Side-chain edits in a minibinder against a molybdopterin synthase sulfur carrier subunit

The target is the molybdopterin synthase sulfur carrier subunit from Alphaproteobacteria.

Target sequence: MKIIYFANMKQIIGINEESFELKKEIKVRELIDILKKRNENYSLAFNKSNIQCAVNCKYVDRNFVIKNTDEIAFFPPVTGG

Starting binder: GRERAYTVIKTFLEEIEQEQRTTTTTTKVTKREAKEVLLSLIENPGNIKKIKKKIEEIERRLSRQLRKLFKIIISIISQ

Predicted structure:
């Protein structure tokens, strides 16, 4: 699958996109947990509450089930409204 | 909802600004032009059908990554 990072998440992680191989279908929250454990930059980027995501350009919540053919985008929450 | 659309719009506008600060940009849409269209759609979602050609024109003028954010915003507004 493809993972795309926007705004300060892209800056903190240091890349704008990457390929990720899913061995089975998982929820978005499970993918976030995997990514958070990679290194300090991923942990910093994903430790914010309410990280937003979209799968195949459709806004989804963390219970959405993703598969290896999907594209997911992550972007930070709005601060200050 | 509207709140989620505003969140992605803020991200989108930040990405346009970041691209315009670099020497390499494929985006030929100004931040102001994009903002005006997106905010008008939030205020009146029914306008999506009326300005479909304008939306498609803007989409074609965006870089690959900005186009994805734009499509996400349109998807939120259309729900």
């Amino acid at each position: 699958m493809k993972i795309i990072y926007f705004a300060n998440m892209k800056q903190i992680i240091g890349i704008n996109e990457e390929s990720f191989e899913l061995k089975k279908e998982i929820k978005v929250r499970e993918l976030i947990d995997i990514l958070k454990k990679r290194n300090e930059n991923y942990s910093l980027a994903f430790n914010k509450s309410n990280i937003q995501c979209a799968v195949n350009c459709k806004y989804v919540d963390r219970n959405f089930v993703i598969k290896n053919t999907d594209e997911i985008a992550f972007f930070p929450p709005v601060t200050g409204g | 909802g509207r709140e989620r659309a505003y969140t992605v719009i803020k991200t989108f506008l930040e990405e346009i600004e970041q691209e315009q600060r670099t020497t390499t940009t494929t985006t030929k849409v100004t931040k102001r032009e994009a903002k005006e269209v997106l905010l008008s759609l939030i205020e009146n979602p029914g306008n999506i059908k009326k300005i479909k050609k304008k939306i498609e024109e803007i989409e074609r003028r965006l870089s690959r990554q900005l186009r994805k954010l734009f499509k996400i915003i349109i998807s939120i507004i259309s729900q």

Every structure and every effect on binding described here is a computed prediction, not a measurement.

Round 1. T11V/S75L/I76V edits the starting design, our first parent. Binder Thr11 grazes target Phe6, Ala7, Phe75 and Pro76, Ser75 brushes target Cys57 and Lys58, and Ile76 rests against target Tyr59. The predicted consequence is weaker binding, so the parent stays. The variant has no reliable placement on the target, and we cannot tell which edit is responsible.

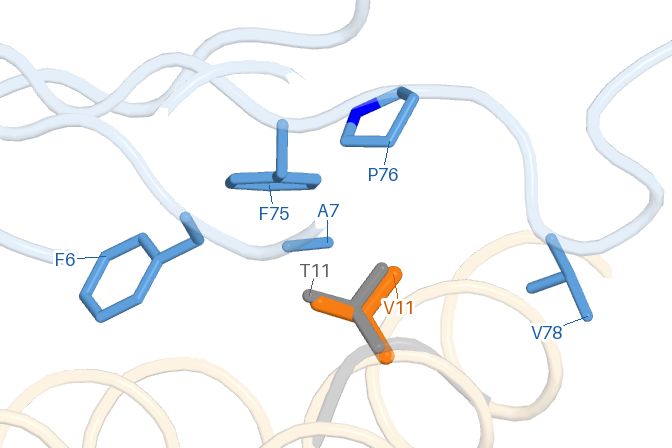
T11V near target Phe6, Ala7 and Phe75, with the old side chain gray, the new one orange and target residues blue. Here and below, any dashes link polar atoms that lie close in one sampled model; a bond that most other predictions lack is treated as absent in the text.

Round 2. I42V trims a residue in binder helix 2 that makes no lasting contact with the target. In our computational screen, binding is essentially unchanged, and we keep the parent. Valine makes no lasting contact either, which probably explains why the lost methyl group goes unnoticed.

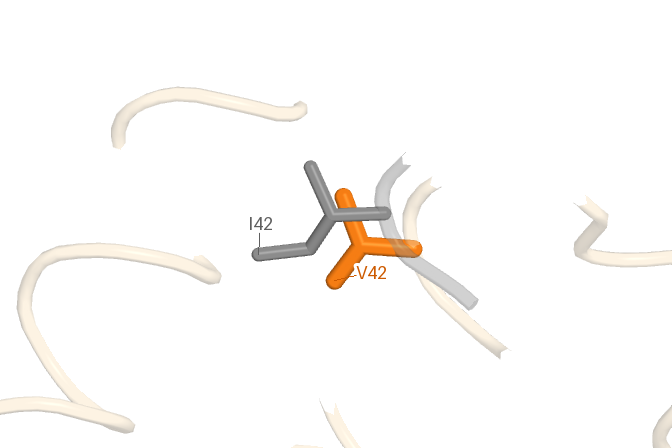
I42V, with no target residue close enough to draw.

Round 3. T7R/L69H/I76M replaces binder Thr7, which lies against target Gln52, Pro77 and Val78, along with Leu69 and Ile76, which meet target Phe6 and Tyr59 respectively. With these edits, predicted binding weakens sharply, and we discard them. No convincing complex emerges. A polar histidine may be a poor partner for Phe6, but either of the other edits could be the cause.

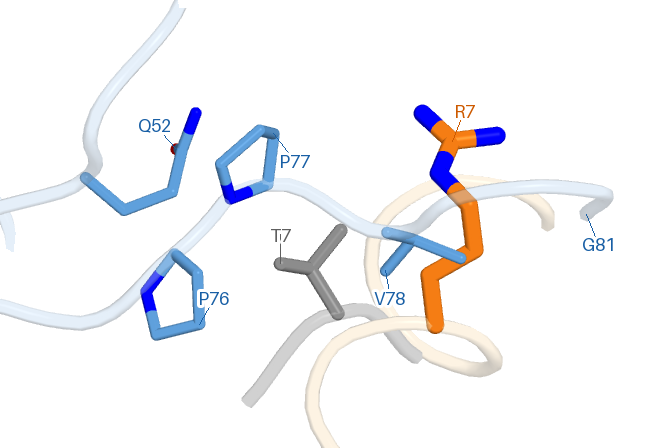
T7R laid onto the parent's pose, near target Gln52, Pro77 and Val78.

Round 4. K10Y/Q79E changes binder Lys10, which leans on target Val78, and the terminal Gln79, which has no regular partner. If both are introduced, binding is expected to stay about the same, so the parent stands. Tyrosine takes over the Val78 contact and glutamate remains unengaged. Apparently a ring serves Val78 no better than lysine's aliphatic stem.

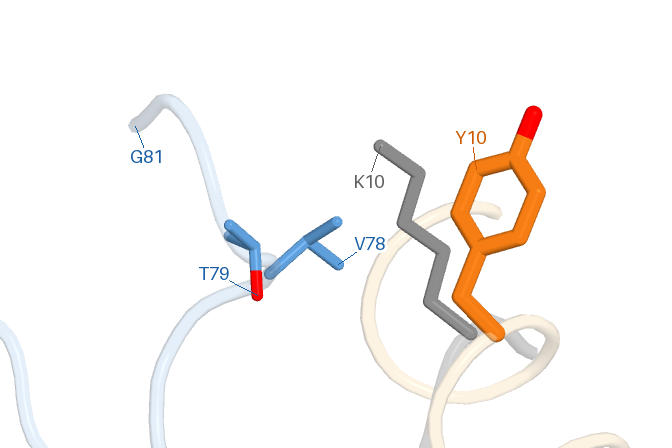
K10Y beside target Val78, Thr79 and Gly81.

Round 5. T7Q/Q65K alters binder Thr7, against target Gln52, Pro77 and Val78, and Gln65 in helix 4, against target Phe6 and Asn16. The computed result is preserved binding, and neither edit is kept. Gln7 holds Gln52 and Val78 but lets go of Pro77, while Lys65 touches the same residues as the glutamine did. The added charge finds no new partner.

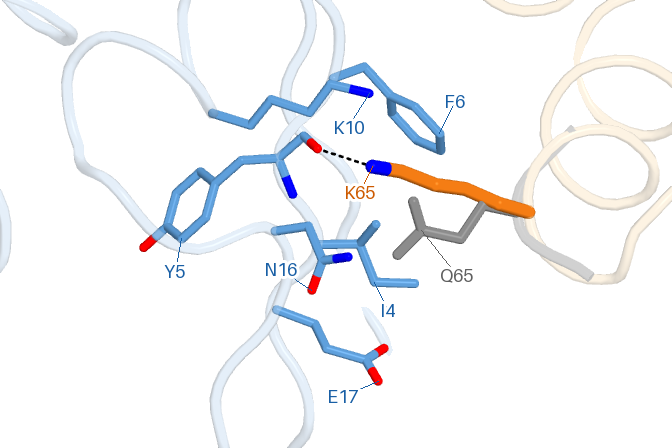
Q65K among target Phe6, Lys10, Asn16 and Glu17.

Round 6. K10N puts a short, neutral side chain where binder Lys10 meets target Val78. Our screen predicts no real change in binding, and the parent remains. Asparagine still reaches Val78. With lysine, tyrosine and asparagine all doing about equally well, this position seems to care little about size or charge.

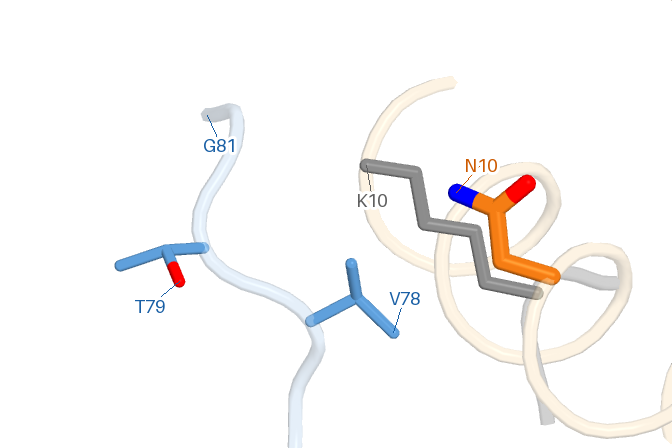
K10N beside target Val78, Thr79 and Gly81.

Round 7. R64Y/I72F/Q79Y introduces aromatic rings at the binder's C-terminal end. Arg64 forms a salt bridge with target Glu17, close to the like charge of target Lys2; Ile72 sits against target Ala54 and Cys57; Gln79 is free. With this set, modelled binding falls steeply, and we drop it. The variant cannot be placed with confidence. Losing the salt bridge and crowding the Ile72 site are both plausible causes.

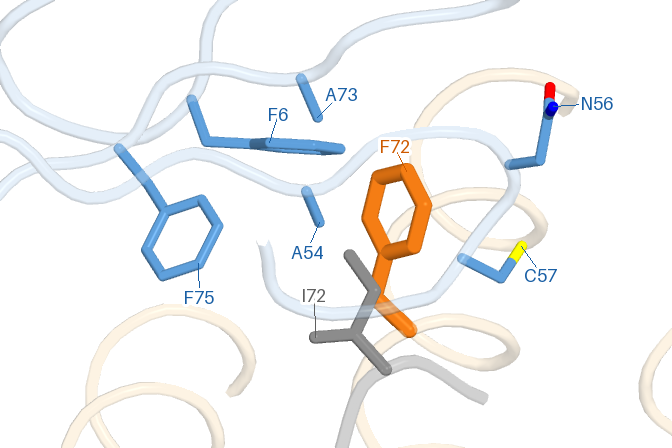
I72F near target Phe6, Ala54, Cys57 and Phe75.

Round 8. Q18S shortens binder Gln18, which only skims target Lys10 and Gln11. If serine goes in, binding is predicted to hold steady, so we stay with the parent. Serine keeps just a faint touch on Lys10, and the glutamine was probably contributing too little to be missed.

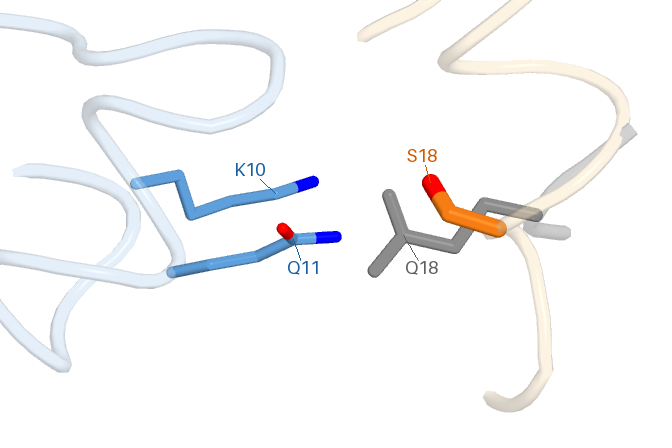
Q18S opposite target Lys10 and Gln11.

Round 9. Q65R acts alone on binder Gln65, the neighbor of target Phe6 and Asn16. The predicted consequence is stronger binding, and this variant becomes the parent. Arginine keeps both contacts and adds hydrogen bonds to the backbone of target Tyr5 and Asn16, despite the nearby positive charge of target Lys10. Lysine made no such bonds in round 5, so the gain likely comes from the reach and hydrogen-bonding geometry of the guanidinium group more than from charge.

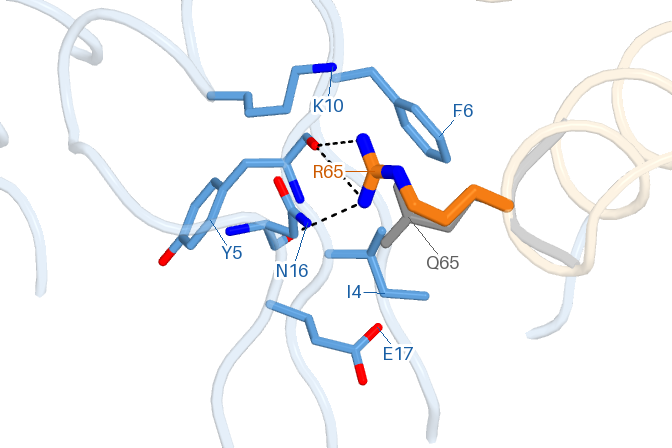
Q65R among target Tyr5, Phe6, Lys10 and Asn16.

Round 10. E14I swaps binder Glu14, in glancing contact with target Ala7, for a branched hydrophobic residue. In the calculations, binding is about the same, and the edit is left behind. Isoleucine does settle against target Ala7 and Val78, so the contacts do not explain the lack of gain.

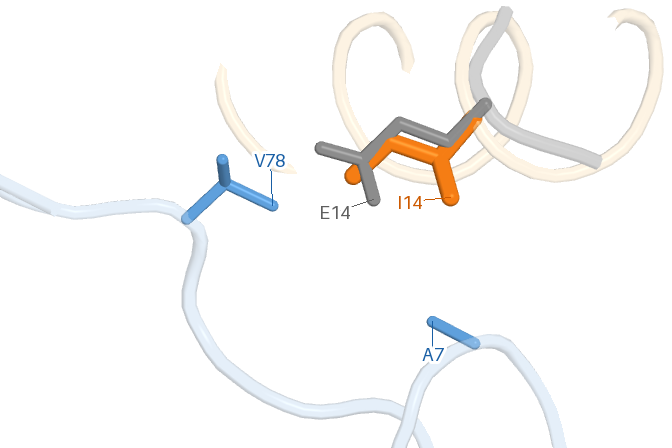
E14I next to target Ala7 and Val78.

Round 11. T11V/Q18E/K35I changes binder Thr11, loosely set against target Phe6, Ala7, Phe75 and Pro76; Gln18, which in this parent hydrogen-bonds to target Lys10; and Lys35, away from the interface in helix 2. With these edits, predicted binding improves, and all three carry forward. Val11 nestles against Phe6 and Phe75, Glu18 forms a salt bridge with Lys10, and Ile35 stays out of contact. Binder Glu15 loses its hydrogen bond to the target Ala7 backbone, and Arg65 eases off target Asn16.

Replacing a hydroxyl with a methyl beside aromatic rings and pairing opposite charges could both help, though we cannot divide the credit. T11V was also in round 1, so that loss may owe more to its companions.

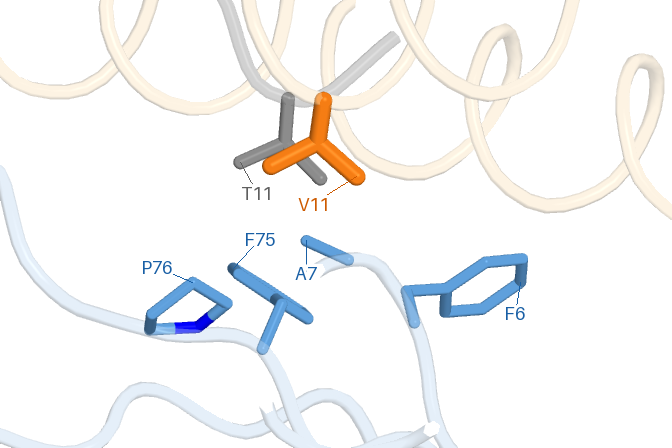
T11V against target Phe6, Ala7, Phe75 and Pro76.

Round 12. R4L/K68I removes two positive charges from the binder. Arg4 lies against target Tyr59, while Lys68 contacts target Ile4 and Cys57 and forms a salt bridge with target Glu71. If both edits are made, binding is expected to improve, giving us a new parent. Leu4 retains Tyr59, Ile68 sits against target Phe6 and Cys57, and binder Arg64 picks up the bridge to Glu71. The pair plausibly works by offering nonpolar surface to a nonpolar patch while Glu71 still has a partner.

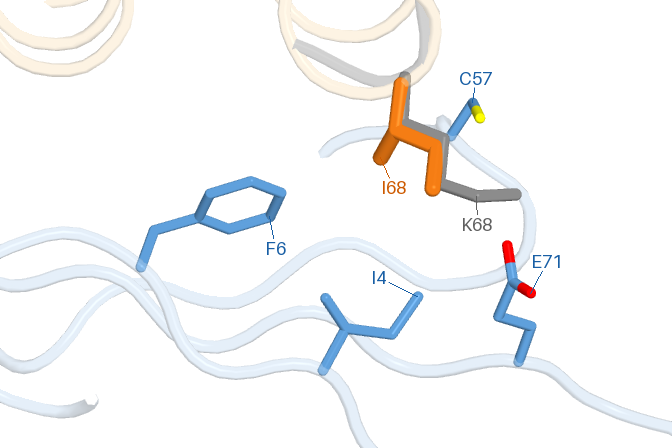
K68I among target Ile4, Phe6, Cys57 and Glu71.

Round 13. R65F/I76S replaces binder Arg65, which bonds to the backbone of target Tyr5 and Asn16, and Ile76, which covers target Tyr59. The computed outcome is much weaker binding, and the parent stays. Phe65 touches target Ile4, Phe6, Asn16 and Glu17 but cannot donate the hydrogen bonds. Ser76 still meets Tyr59, though with little nonpolar surface, and binder Ile72 loses contact with target Phe75. Either edit could be costly.

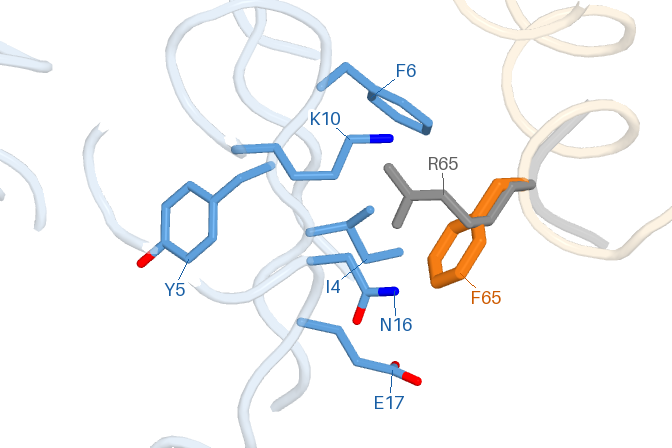
R65F among target Ile4, Phe6, Asn16 and Glu17.

Round 14. R65L changes only binder Arg65, with its backbone hydrogen bonds and its contacts to target Phe6 and Asn16. Our screen predicts weaker binding, so arginine stays. Leucine keeps only Phe6, and binder Glu15 comes away from that ring. New contacts elsewhere, including a hydrogen bond from binder Ser75 to the target Tyr59 backbone, do not compensate. This supports the idea that arginine's hydrogen bonds are what count here.

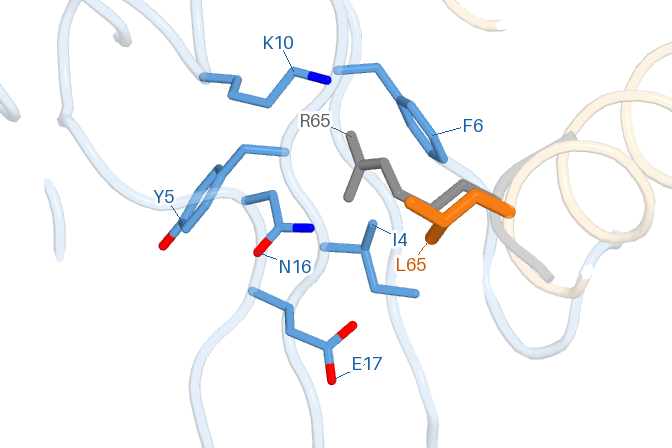
R65L among target Tyr5, Phe6 and Asn16.

Round 15. T7Q/V8A/L69M edits binder Thr7, now against target Pro77 and Val78; Val8, against target Phe75; and Leu69, against target Phe6. With this combination, modelled binding improves, and it becomes the parent. Gln7 keeps Pro77, Ala8 only grazes Phe75, and Met69 spans Phe6 and Phe75. Binder Leu4, Val11 and Ser75 gain contacts with target Gln52, Val78 and Lys58 respectively. Perhaps the smaller alanine makes room for a flexible methionine to reach both rings, but no edit is tested alone.

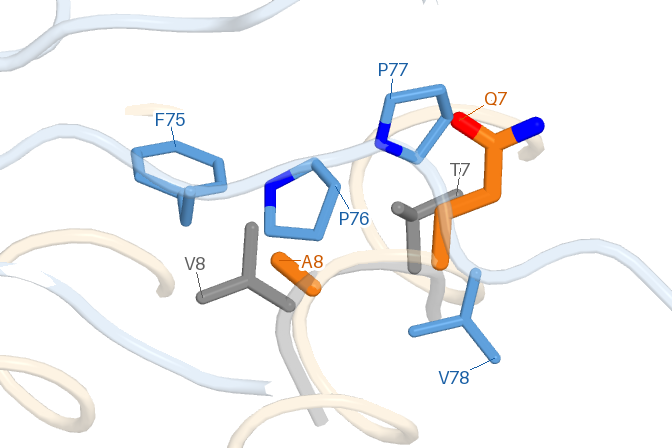
T7Q and V8A near target Phe75, Pro77 and Val78.

Round 16. V11A cuts back binder Val11, which now contacts target Phe6, Ala7, Phe75 and Val78. If alanine is introduced, binding is predicted to weaken, and we keep the valine. Alanine manages only a light touch on Ala7. The position seems to need enough nonpolar bulk to reach the two phenylalanines.

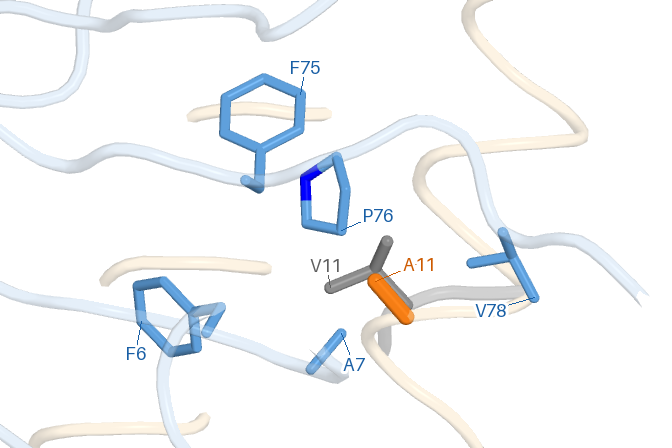
V11A facing target Phe6, Ala7, Phe75 and Val78.

Round 17. L4F/R65L enlarges binder Leu4, which rests on target Gln52 and Tyr59, and replaces Arg65, still bonded to the backbone of target Tyr5 and Asn16. The predicted consequence is a large loss of binding, so the parent stands. Phe4 adds target Phe75 to its contacts, but Leu65 merely skims target Ile4, Phe6 and Asn16. Binder Glu15 regains its bond to target Ala7, while Gln7 loses target Pro77. R65L was harmful by itself in round 14 and probably explains part of the drop; the share due to L4F is unclear.

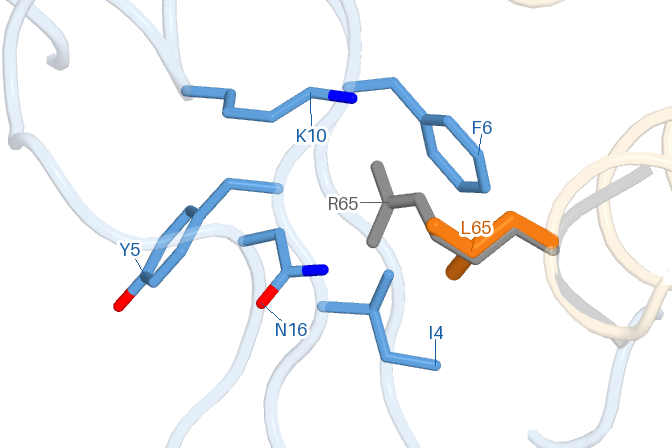
R65L near target Ile4, Tyr5, Phe6 and Asn16.

The best design overall is the parent from round 15, which carries R4L/T7Q/V8A/T11V/Q18E/K35I/Q65R/K68I/L69M. It has a confidently modelled interface and is predicted to bind far better than the starting design.

Final binder: GRELAYQAIKVFLEEIEEEQRTTTTTTKVTKREAIEVLLSLIENPGNIKKIKKKIEEIERRLSRRLRIMFKIIISIISQ

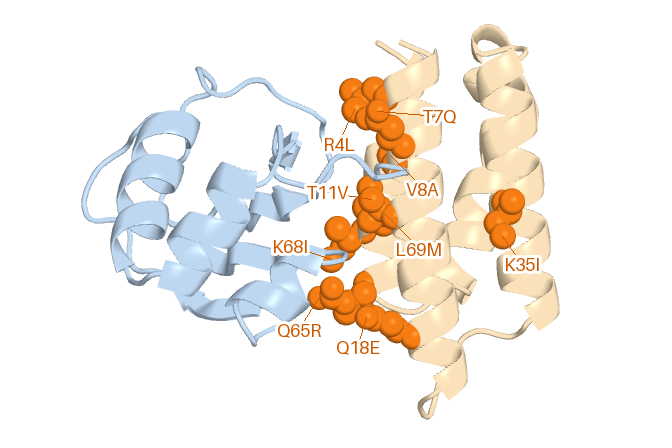
The final complex, with the target pale blue, the binder pale orange and the side chains that differ from the start as orange spheres.

The predictions favor a binder whose helices 1 and 4 cover the target's Phe6, Phe75, Cys57 and Tyr59 with medium-sized nonpolar side chains. Valine at binder position 11 has direct support over alanine. Leu4, Ile68 and Met69 arrived in successful combinations, as did the small Ala8, and Ile72 and Ile76 complete the patch.

Around that patch, the clearest preference is for arginine at binder position 65, hydrogen-bonded to the backbone of target Tyr5 and Asn16. The favored design also pairs binder Glu15 and Glu18 with target Lys10, and binder Arg64 with target Glu17 and Glu71. Binder positions 10, 14 and 42 tolerate the substitutions tried but gain nothing from them.

The predictions argue against a hydrophobic residue at binder position 65 and against shrinking position 11. Replacing binder Arg64, Ile72 or Ile76 also looks risky, although those edits only appear alongside others.